Q: What surface of the target does this binder cover?

A: The target is a bacterial CBS domain-containing protein, and the binder, a 93-residue minibinder, lays its third helix across several of its helices and loops. The surface runs from a hydrophobic patch, through a more polar middle, to a helix near the target's C-terminus. The structures and outcomes here are all computed, not measured.

Q: Here is the target sequence: MLKARDIMTSQVITITPEASIADLAKLLETHRINGAPVLDPEGRLVGIITQTDLIQRAQDLKLPPALNILDLHLFLETPSHFQRRLEKMLGTTVREVMTPDPVTIAPETPLSSIAALMERKKVHTLPVLETGRLVGIIGKIDLIRALAREGSG

And here is the starting binder: GLSKMEKILIKMKKVLNELWKLGDEDAPDEEIIKVSKEFDKLAKEWEKEREKEKDLKAYLDNILVYEQLKDEFLRFLVSQFVKFINKKRGKPQ

Computed backbone of the complex, before any changes:
């Protein structure tokens, strides 16, 4: 029976809580990943942050992708007020946006338990810890692919 | 014959390809937003159709493609955000 260690990505790209959301956006784009575990300087897992978290924060501030359309509508708001909102968002840290104390799994966690956990906790990205150390990450697509393969026999 | 779910996925793929082309051409944000809304509409339509699917194998195959398309759409949005950040911060190349 398949377990977390059988489907996880073991070369995990991570980020620090002090990084900016601009740094996060670049990291996600460069590595073409959906999310990253957040590690403190001691290597401890303190959070998880995703493409969805980034886009939701940008949408809450009404920035991209609508910003150039808003250039015409910015006559309703002074340029200094717009500039201050932009600067505040660019100064936002991963710590401020991340999910702290994320749900995690172990390398031995069975595939069915992973599926049940993702559904119950409404999470799509699970860090895999072994003895307190980050050893992998599993995304929803990894799970779906594995389930489809087992169904095909 | 293609199922309704599969037909929607094909349309979603075409819309997503158009989005990446528009992004590469630095098309006006209004146009990018319009096409992005079309993608979102198709995704909602697909969600309605999947509730009718009873064949587990067909469901798993279709949802894999669907989730991959959604992930790629999010990547497109992140790429636009990165472009916006770079432009507004005035960073030279």
């Amino acid at each position: 029976m398949l377990k977390a260690r059988d489907i996880m990505t073991s070369q995990v790209i991570t980020i620090t809580p002090e990084a900016s959301i601009a740094d996060l956006a670049k990291l996600l784009e460069t590595h073409r990943i959906n999310g990253a575990p957040v590690l403190d300087p001691e290597g401890r897992l303190v959070g998880i942050i995703t493409q969805t978290d980034l886009i939701q924060r940008a949408q809450d501030l009404k920035l991209p992708p609508a910003l150039n359309i808003l250039d015409l509508h910015l006559f309703l708001e002074t340029p200094s007020h717009f500039q201050r909102r932009l600067e505040k968002m660019l100064g936002t840290t991963v710590r401020e946006v991340m999910t702290p104390d994320p749900v995690t799994i172990a390398p031995e966690t069975p595939l069915s338990s992973i599926a049940a956990l993702m559904e119950r906790k409404k999470v799509h990205t699970l860090p895999v810890l072994e003895t307190g150390r980050l050893v992998g990450i599993i995304g929803k697509i990894d799970l779906i692919r594995a389930l489809a393969r087992e169904g095909s026999g | 014959g293609l199922s309704k779910m599969e037909k929607i996925l094909i349309k979603m793929k075409k819309v997503l390809n158009e989005l990446w082309k528009l992004g590469d051409e630095d098309a006006p944000d209004e146009e990018i937003i319009k096409v992005s809304k079309e993608f979102d509409k198709l995704a909602k339509e697909w969600e309605k159709e999947r509730e009718k699917e009873k064949d587990l194998k067909a469901y798993l195959d279709n949802i894999l493609v669907y989730e991959q398309l959604k992930d790629e759409f999010l990547r497109f949005l992140v790429s636009q955000f990165v472009k916006f950040i770079n432009k507004k911060r005035g960073k030279p190349q």

In the first round, binder Glu67 goes to Asn and Phe84 to Ile, both on the third helix. Glu67 forms a salt bridge with target Lys140, and Phe84 rests against target Pro64 and Leu86. Is the target held more firmly than by the parent, the best design so far?

A: No, far less firmly, by prediction. The variant cannot be placed reliably, so its contacts are unknown. Losing the charge pair or the broad aromatic ring could each be costly.

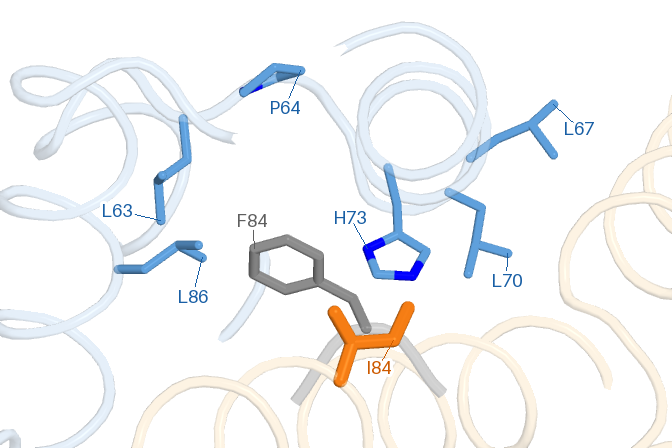
Phe84 to Ile, with the old side chain gray, the new one orange, and target residues including Leu63, Pro64 and Leu86 blue. Each close-up shows one of several predicted models, with close polar atoms joined by dashes; a bond that most other predictions lack is treated as absent in the text.

Q: Suppose Asp29 goes to Asn and Val82 to Glu. Asp29, on the binder's second helix, grazes the target loop around Pro65, while Val82 sits against target Ala25, Lys26 and Glu29. What happens to binding?

A: It would probably weaken. No dependable arrangement emerges, but a carboxylate at binder position 82 might be repelled by target Glu29 and would suit nonpolar Ala25 poorly.

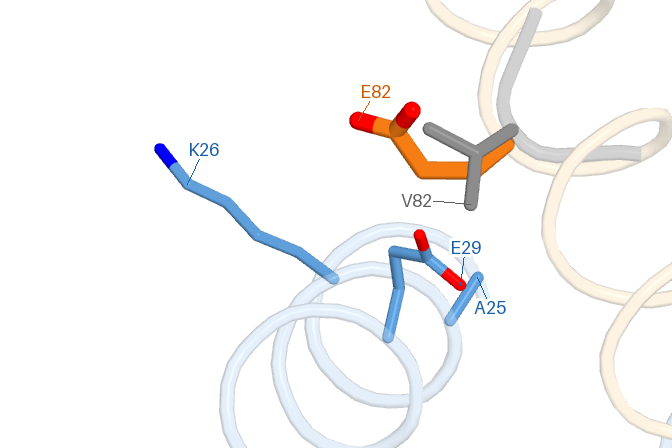
Val82 to Glu, beside target Ala25, Lys26 and Glu29.

Q: How do Leu64 to Arg and Glu67 to Ile look? Leu64 lies against target Ile144 and Arg145, and Glu67 touches target Ile141 and Ile144 besides pairing with Lys140.

A: Poor; predicted binding deteriorates. The binder's placement is uncertain, though adding a positive charge and removing a negative one plausibly disagrees with a target helix bearing Lys140 and Arg145.

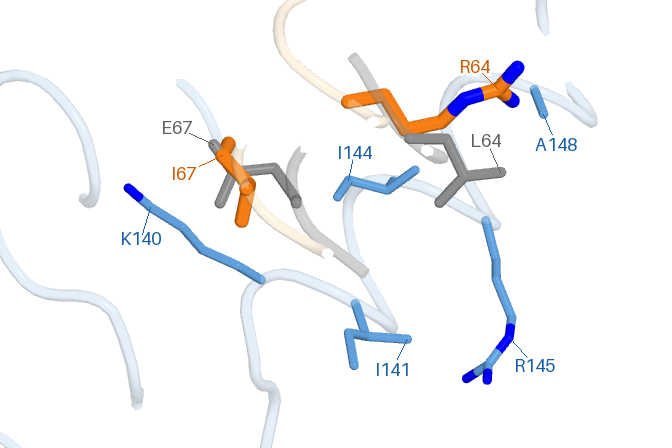
Leu64 to Arg and Glu67 to Ile, with target Lys140, Ile141, Ile144 and Arg145.

Q: Next come Lys57 to Gln and Leu74 to Glu. Lys57, early in the third helix, touches target Ser152, and Leu74, midway along, touches target Gln51. Compared with the parent, has binding improved?

A: Yes, predicted binding has improved greatly, and this becomes the parent. Glu74 hydrogen-bonds to target Gln51 and Thr52 and leans on Ile55, while Gln57 bonds to the backbone of target Ser152. Binder Asp71 also gains hydrogen bonds to Gln51, though binder Glu72 loses its salt bridge with target Arg32. Glutamate probably satisfies polar groups that leucine cannot, but the two mutations share the credit.

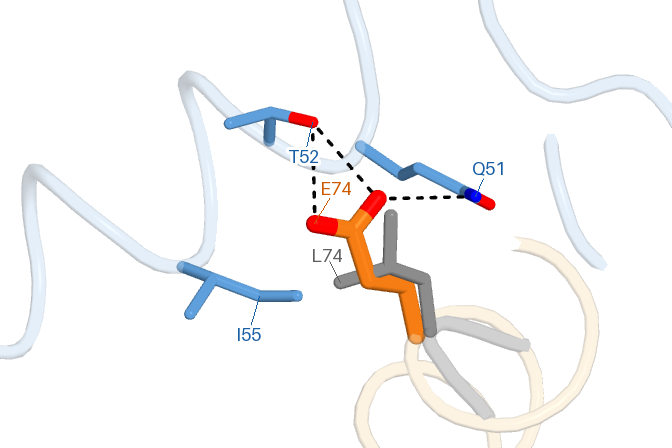
Leu74 to Glu, with target Gln51, Thr52 and Ile55.

Q: Tell me whether Asp29 to Asn with Arg75 to Glu gains or loses affinity. Asp29 now has no steady partner, and Arg75 sits near the like charge of target Arg32.

A: It loses a great deal of predicted affinity. Charge alone would suggest that glutamate suits Arg32, and with no trustworthy model of the complex, the contacts leave this unexplained.

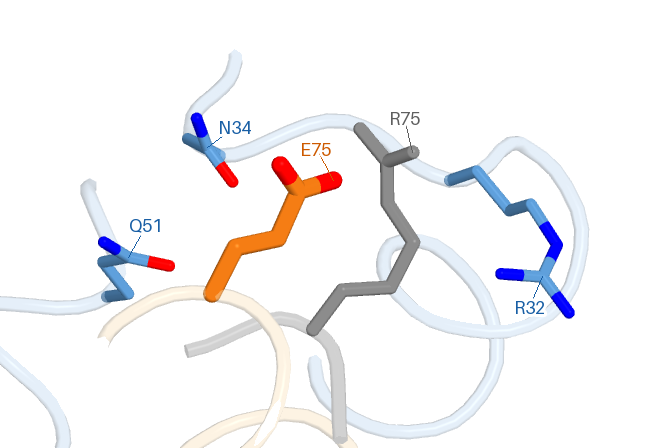
Arg75 to Glu, near target Arg32, Asn34 and Gln51.

Q: I'm curious about Phe84 to Arg with Lys88 to Trp. Both old residues, late in the third helix, touch target Leu86. Is the target bound more firmly?

A: No, less firmly in the prediction. Trp88 spreads over target Phe82, Gln83 and Leu86, but Arg84 only brushes target Pro64. A charged side chain may be a poor substitute for phenylalanine on this hydrophobic patch, or tryptophan may be too bulky.

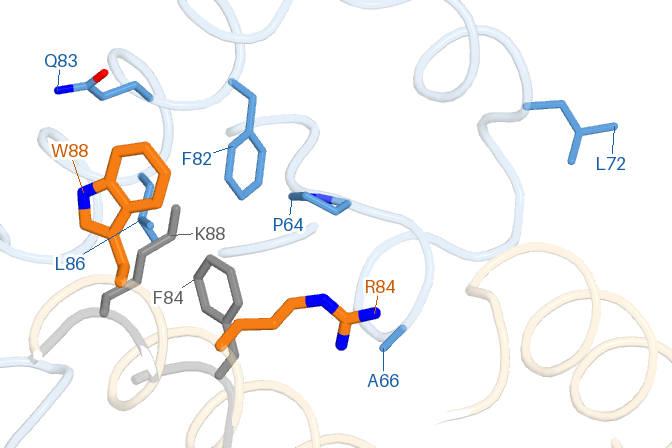
Phe84 to Arg and Lys88 to Trp, with target Pro64, Phe82, Gln83 and Leu86.

Q: Suppose Asp71 goes to Asn and Arg89 to Phe. Binder Asp71 hydrogen-bonds to target Asn34 and Gln51, and Arg89 lies near the positive charge of target Lys26. What would binding do?

A: Probably change very little, so the parent stays. Asn71 keeps the same hydrogen bonds, which suggests that shape and polarity matter more here than charge. Phe89 reaches target Leu90 without evident benefit.

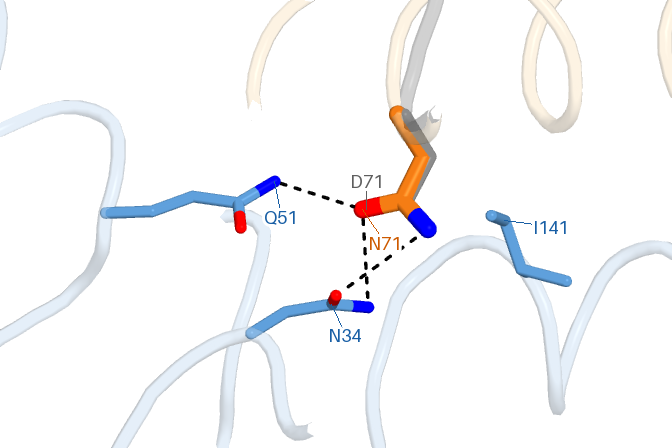
Asp71 to Asn, with target Asn34, Gln51 and Ile141.

Q: How do Gln57 to Asn and Glu67 to Leu look? Gln57 bonds to the backbone of target Ser152, and Glu67 still pairs with target Lys140.

A: Poor; modelled binding weakens. The shorter Asn57 has no lasting contact, and binder Leu60 leaves target Ala148. Leu67 touches target Lys140 and Ile141 but cannot form a salt bridge. Every replacement of Glu67 so far accompanies a decline, hinting that its charge matters, although none is made alone.

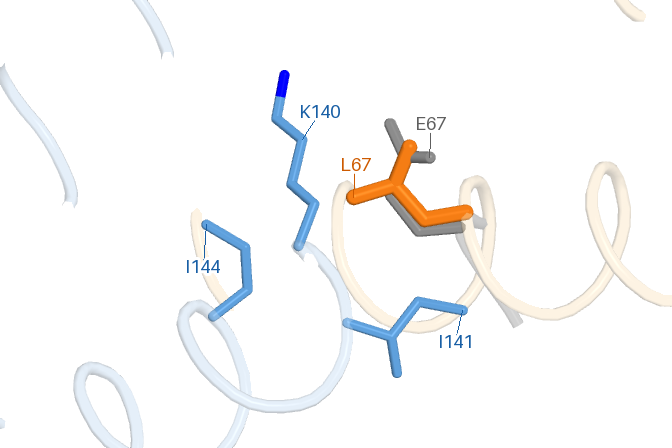
Glu67 to Leu, with target Lys140, Ile141 and Ile144.

Q: Take Ile33 to Ala and Leu56 to Arg. In the parent, Ile33 on the binder's second helix touches the target's own Asp71, and Leu56 has no regular partner. Does this version bind better?

A: Yes, predicted binding improves, and both mutations carry forward. Ala33 just grazes target Ala66, and Arg56 skims target Leu147 and Gly151. Taking a bulky hydrophobic group away from an aspartate may help, but such faint contacts explain little.

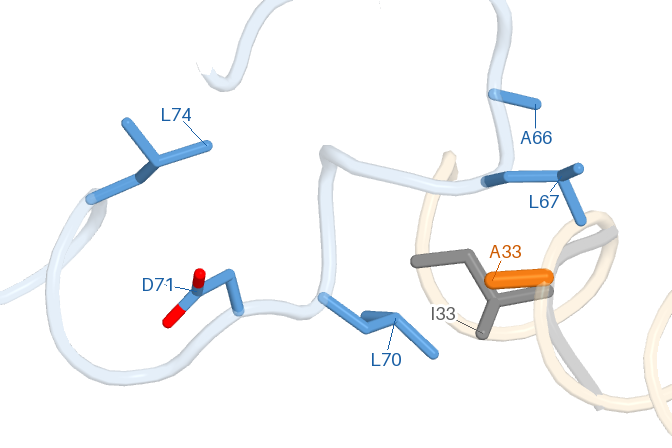
Ile33 to Ala, with target Ala66, Leu67, Leu70 and Asp71.

Q: Does Asp29 to Asn with Phe84 to Tyr gain or lose affinity? Asp29 brushes target Ile69, and Phe84 lies against target Pro64, Phe82 and Leu86.

A: Neither; predicted affinity is about the same, and the parent stays. Asn29 meets target Pro64, while Tyr84 keeps contact with Phe82. An aromatic ring at 84 may be enough, given the declines in the rounds with isoleucine and arginine there.

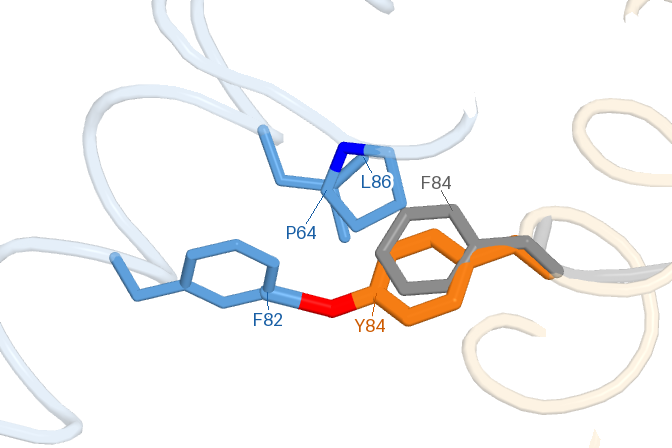
Phe84 to Tyr, with target Pro64, Phe82 and Leu86.

Q: What about Glu30 to Arg and Leu77 to Phe? Glu30, on the second helix, has no steady target contact, and Leu77 touches target Ile55 and Pro65. Is the hold any firmer?

A: No, it is predicted to be about as firm, and neither mutation is kept. Arg30 finds no partner either, and Phe77 retains Ile55 but not Pro65. Binder Arg75 gains contact with target Arg32 as binder Val78 loses Ile55. Either hydrophobic side chain seems acceptable at 77.

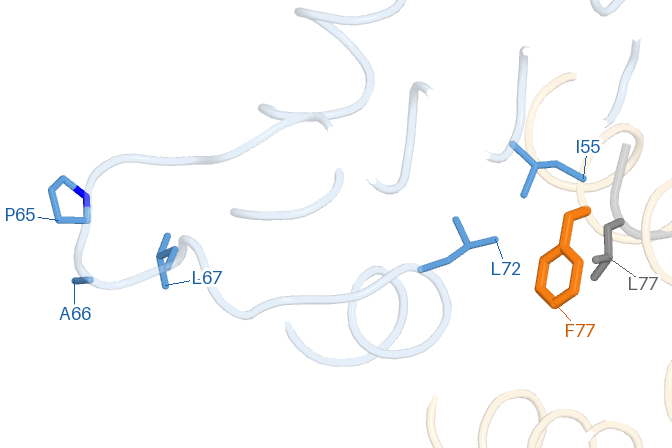
Leu77 to Phe, with target Ile55, Pro65 and Leu67.

Q: Suppose Gln57 goes to Arg and Phe81 to Ile. Gln57 bonds to the target backbone at Ala148 and Ser152, and Phe81 nestles among target Ile21, Ala25, Leu54, Pro65 and Met89. What happens?

A: Probably little change in binding, so the parent stands. Arg57 loses those bonds, while Ile81 settles against target Leu54, Ile55, Ala58 and Pro65. The pocket appears to accept another hydrophobic shape, and the bonds from Gln57 look dispensable.

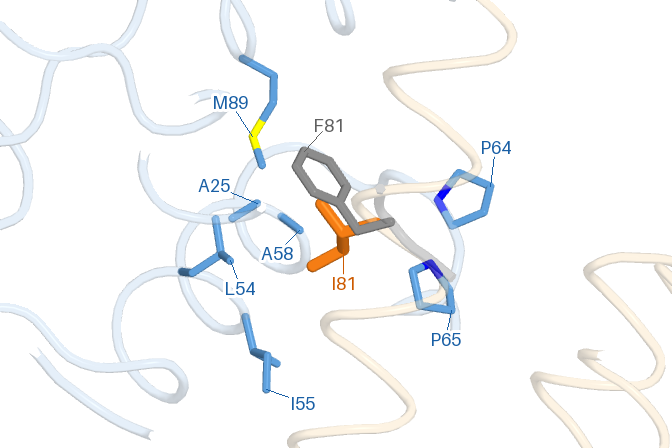
Phe81 to Ile, among target Leu54, Ile55, Ala58, Pro65 and Met89.

Q: How do Ile63 to Leu and Lys88 to Ala look? Toward opposite ends of the third helix, Ile63 only just reaches target Ile144, and Lys88 rests on target Leu86.

A: Promising: computed binding improves, making this the parent. Binder Leu63 sits more fully against Ile144, Ala88 still touches Leu86, and binder Arg75 gains a hydrogen bond to the backbone of target Arg32. Leucine may fit better, and alanine removes a charge beside a hydrophobic patch. Both also favor helices, and their contributions cannot be separated.

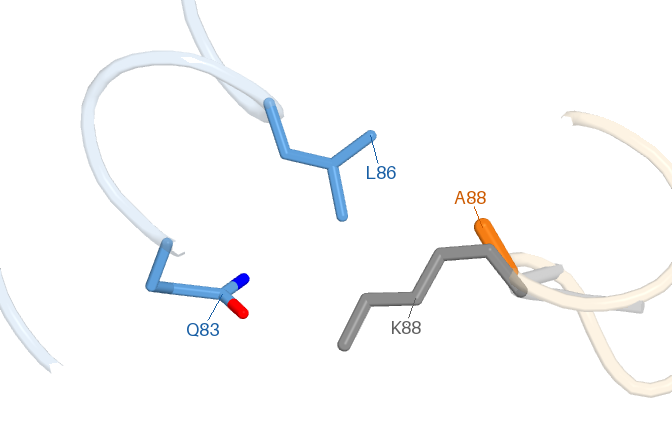
Lys88 to Ala, with target Gln83 and Leu86.

Q: Now binder Leu63, against target Ile144, goes to Trp, and Phe81, in its pocket by target Leu54 and Met89, goes to Gln. Is binding better than the parent's?

A: No, predicted binding declines sharply. Trp63 touches target Lys140 and Ile144, but Gln81 keeps only Leu54. Since isoleucine is tolerated at 81, a polar amide in that oily pocket is a likely cause, though the bulk of tryptophan may contribute.

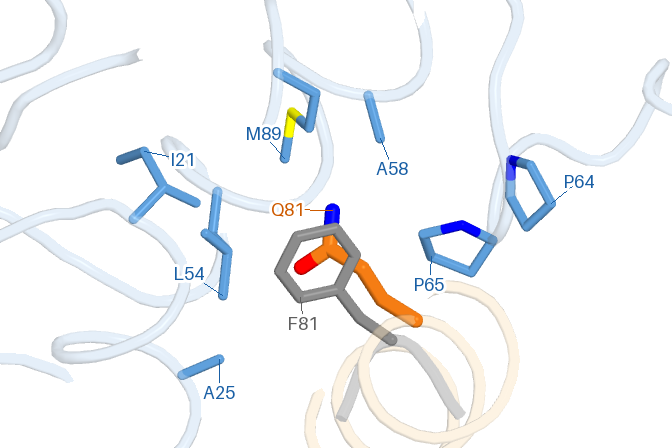
Phe81 to Gln, among target Ile21, Ala25, Leu54, Pro65 and Met89.

Q: Tell me whether Asp71 to His with Val82 to Tyr gains or loses affinity. Binder Asp71 bonds to target Asn34 and Gln51, and Val82 contacts target Ala25, Lys26 and Glu29.

A: It loses affinity in the prediction. His71 still bonds to Gln51 but no longer to Asn34, and Tyr82 loses Glu29. Binder Glu74 and Arg75 also give up their bonds to target Gln51 and Arg32, respectively. The larger rings may unsettle this polar network.

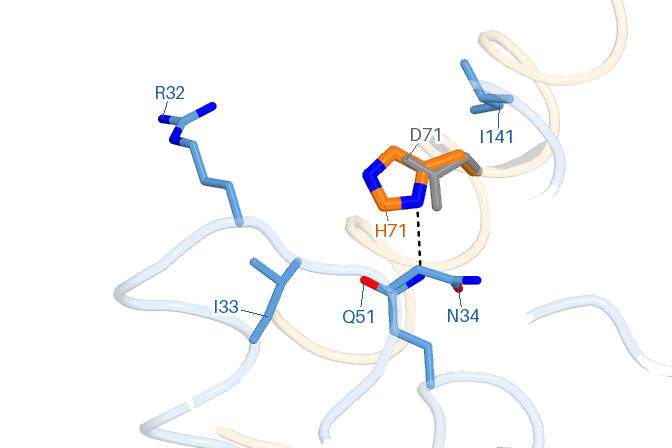
Asp71 to His, with target Arg32, Asn34, Gln51 and Ile141.

Q: Would Glu30 to Leu and Arg89 to Phe leave the target more firmly bound? Glu30 still lacks a partner, and Arg89 lightly touches target Ala22 and Leu90.

A: No, about as firmly, by prediction, and the parent is unchanged. Leu30 makes no steady contact. Phe89 lies on target Leu86 and Leu90 while binder Phe81 loses target Ile21, so a gain in one place may be offset in another.

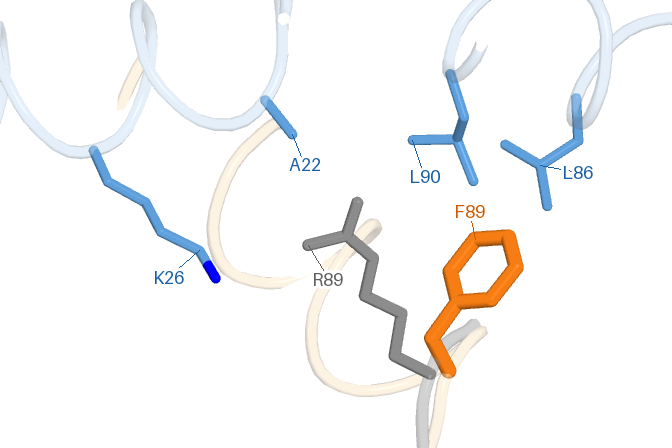
Arg89 to Phe, with target Ala22, Lys26, Leu86 and Leu90.

Q: Suppose that same Glu30 goes to Asp, and Val78 to Met. Val78 sits among target Ala25, Gln51, Leu54 and Ile55. What would happen to binding?

A: It would probably weaken. Asp30 has no stable partner and Met78 keeps the same neighbours, but binder Asp71 loses its backbone hydrogen bond to Gln51, and binder Phe81 loses Leu54. The longer methionine may wedge the surfaces apart.

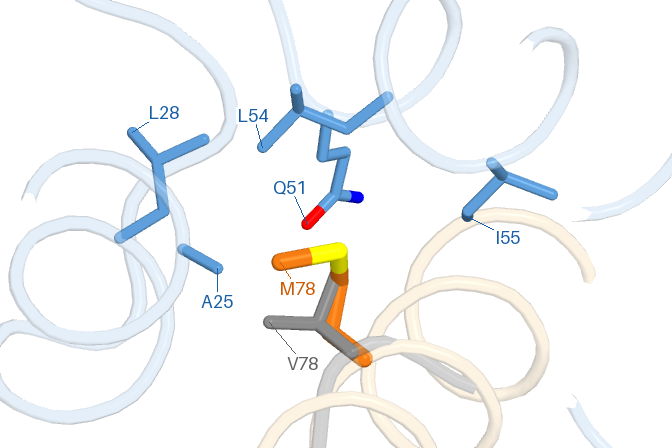
Val78 to Met, among target Ala25, Gln51, Leu54 and Ile55.

Q: How do Gln68 to Phe and Gln80 to Tyr look? Gln68 lies against target Ile141, and Gln80 grazes target Pro65.

A: Poor; expected binding deteriorates. Tyr80 covers target Pro64, Pro65 and Leu67, but Phe68 hardly reaches Ile141. Binder Asp71 loses a hydrogen bond to target Gln51, and binder Val78 leaves target Leu54. The added loop contact may come at the expense of the central fit.

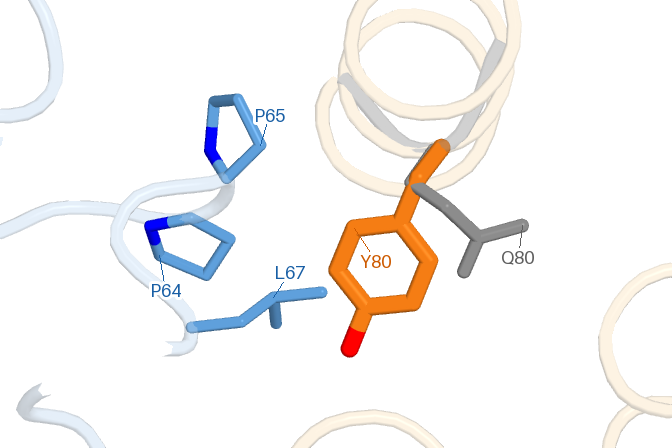
Gln80 to Tyr, with target Pro64, Pro65 and Leu67.

Q: Which design ranks best overall?

A: The parent from round thirteen, predicted to bind far better than the start, with a confidently modelled interface. It carries Ile33 to Ala, Leu56 to Arg, Lys57 to Gln, Ile63 to Leu, Leu74 to Glu and Lys88 to Ala.

Its sequence is: GLSKMEKILIKMKKVLNELWKLGDEDAPDEEIAKVSKEFDKLAKEWEKEREKEKDRQAYLDNLLVYEQLKDEFERFLVSQFVKFINKARGKPQ

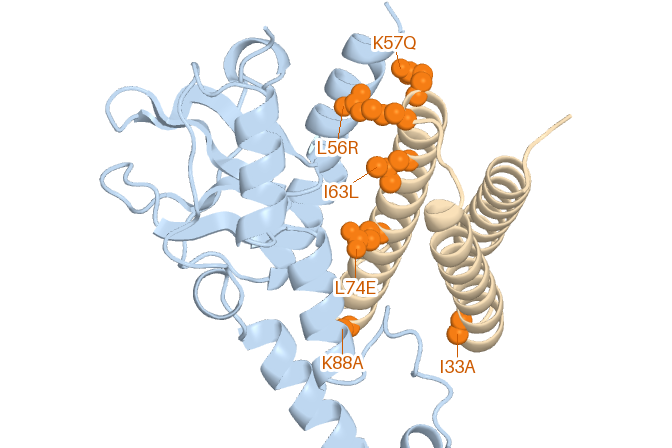
The whole final complex, with the target pale blue, the binder pale orange, and side chains that differ from the start as orange spheres.

Q: So what does this target want from a binder?

A: The predictions favor a long helix whose chemistry changes with the surface beneath it, though paired mutations make each assignment an inference. Along the target's C-terminal helix, they favor leucines at binder positions 60, 63 and 64, with Glu67 facing target Lys140. In the middle, they favor hydrogen bonding: Asp or Asn at 71 and Glu at 74 for target Asn34, Gln51 and Thr52, and Arg75 beside target Arg32. On the hydrophobic patch, they favor compact valines at 78 and 82, sizeable nonpolar residues at 77 and 81, an aromatic ring at 84 and alanine at 88.

They disfavor removing the acid at 67, reversing the charge at 75, putting polar or charged groups at 81 and 82, and losing the ring at 84. Extra bulk at 68, 71, 78 or 82 also looks best avoided, since it accompanies the loss of central hydrogen bonds.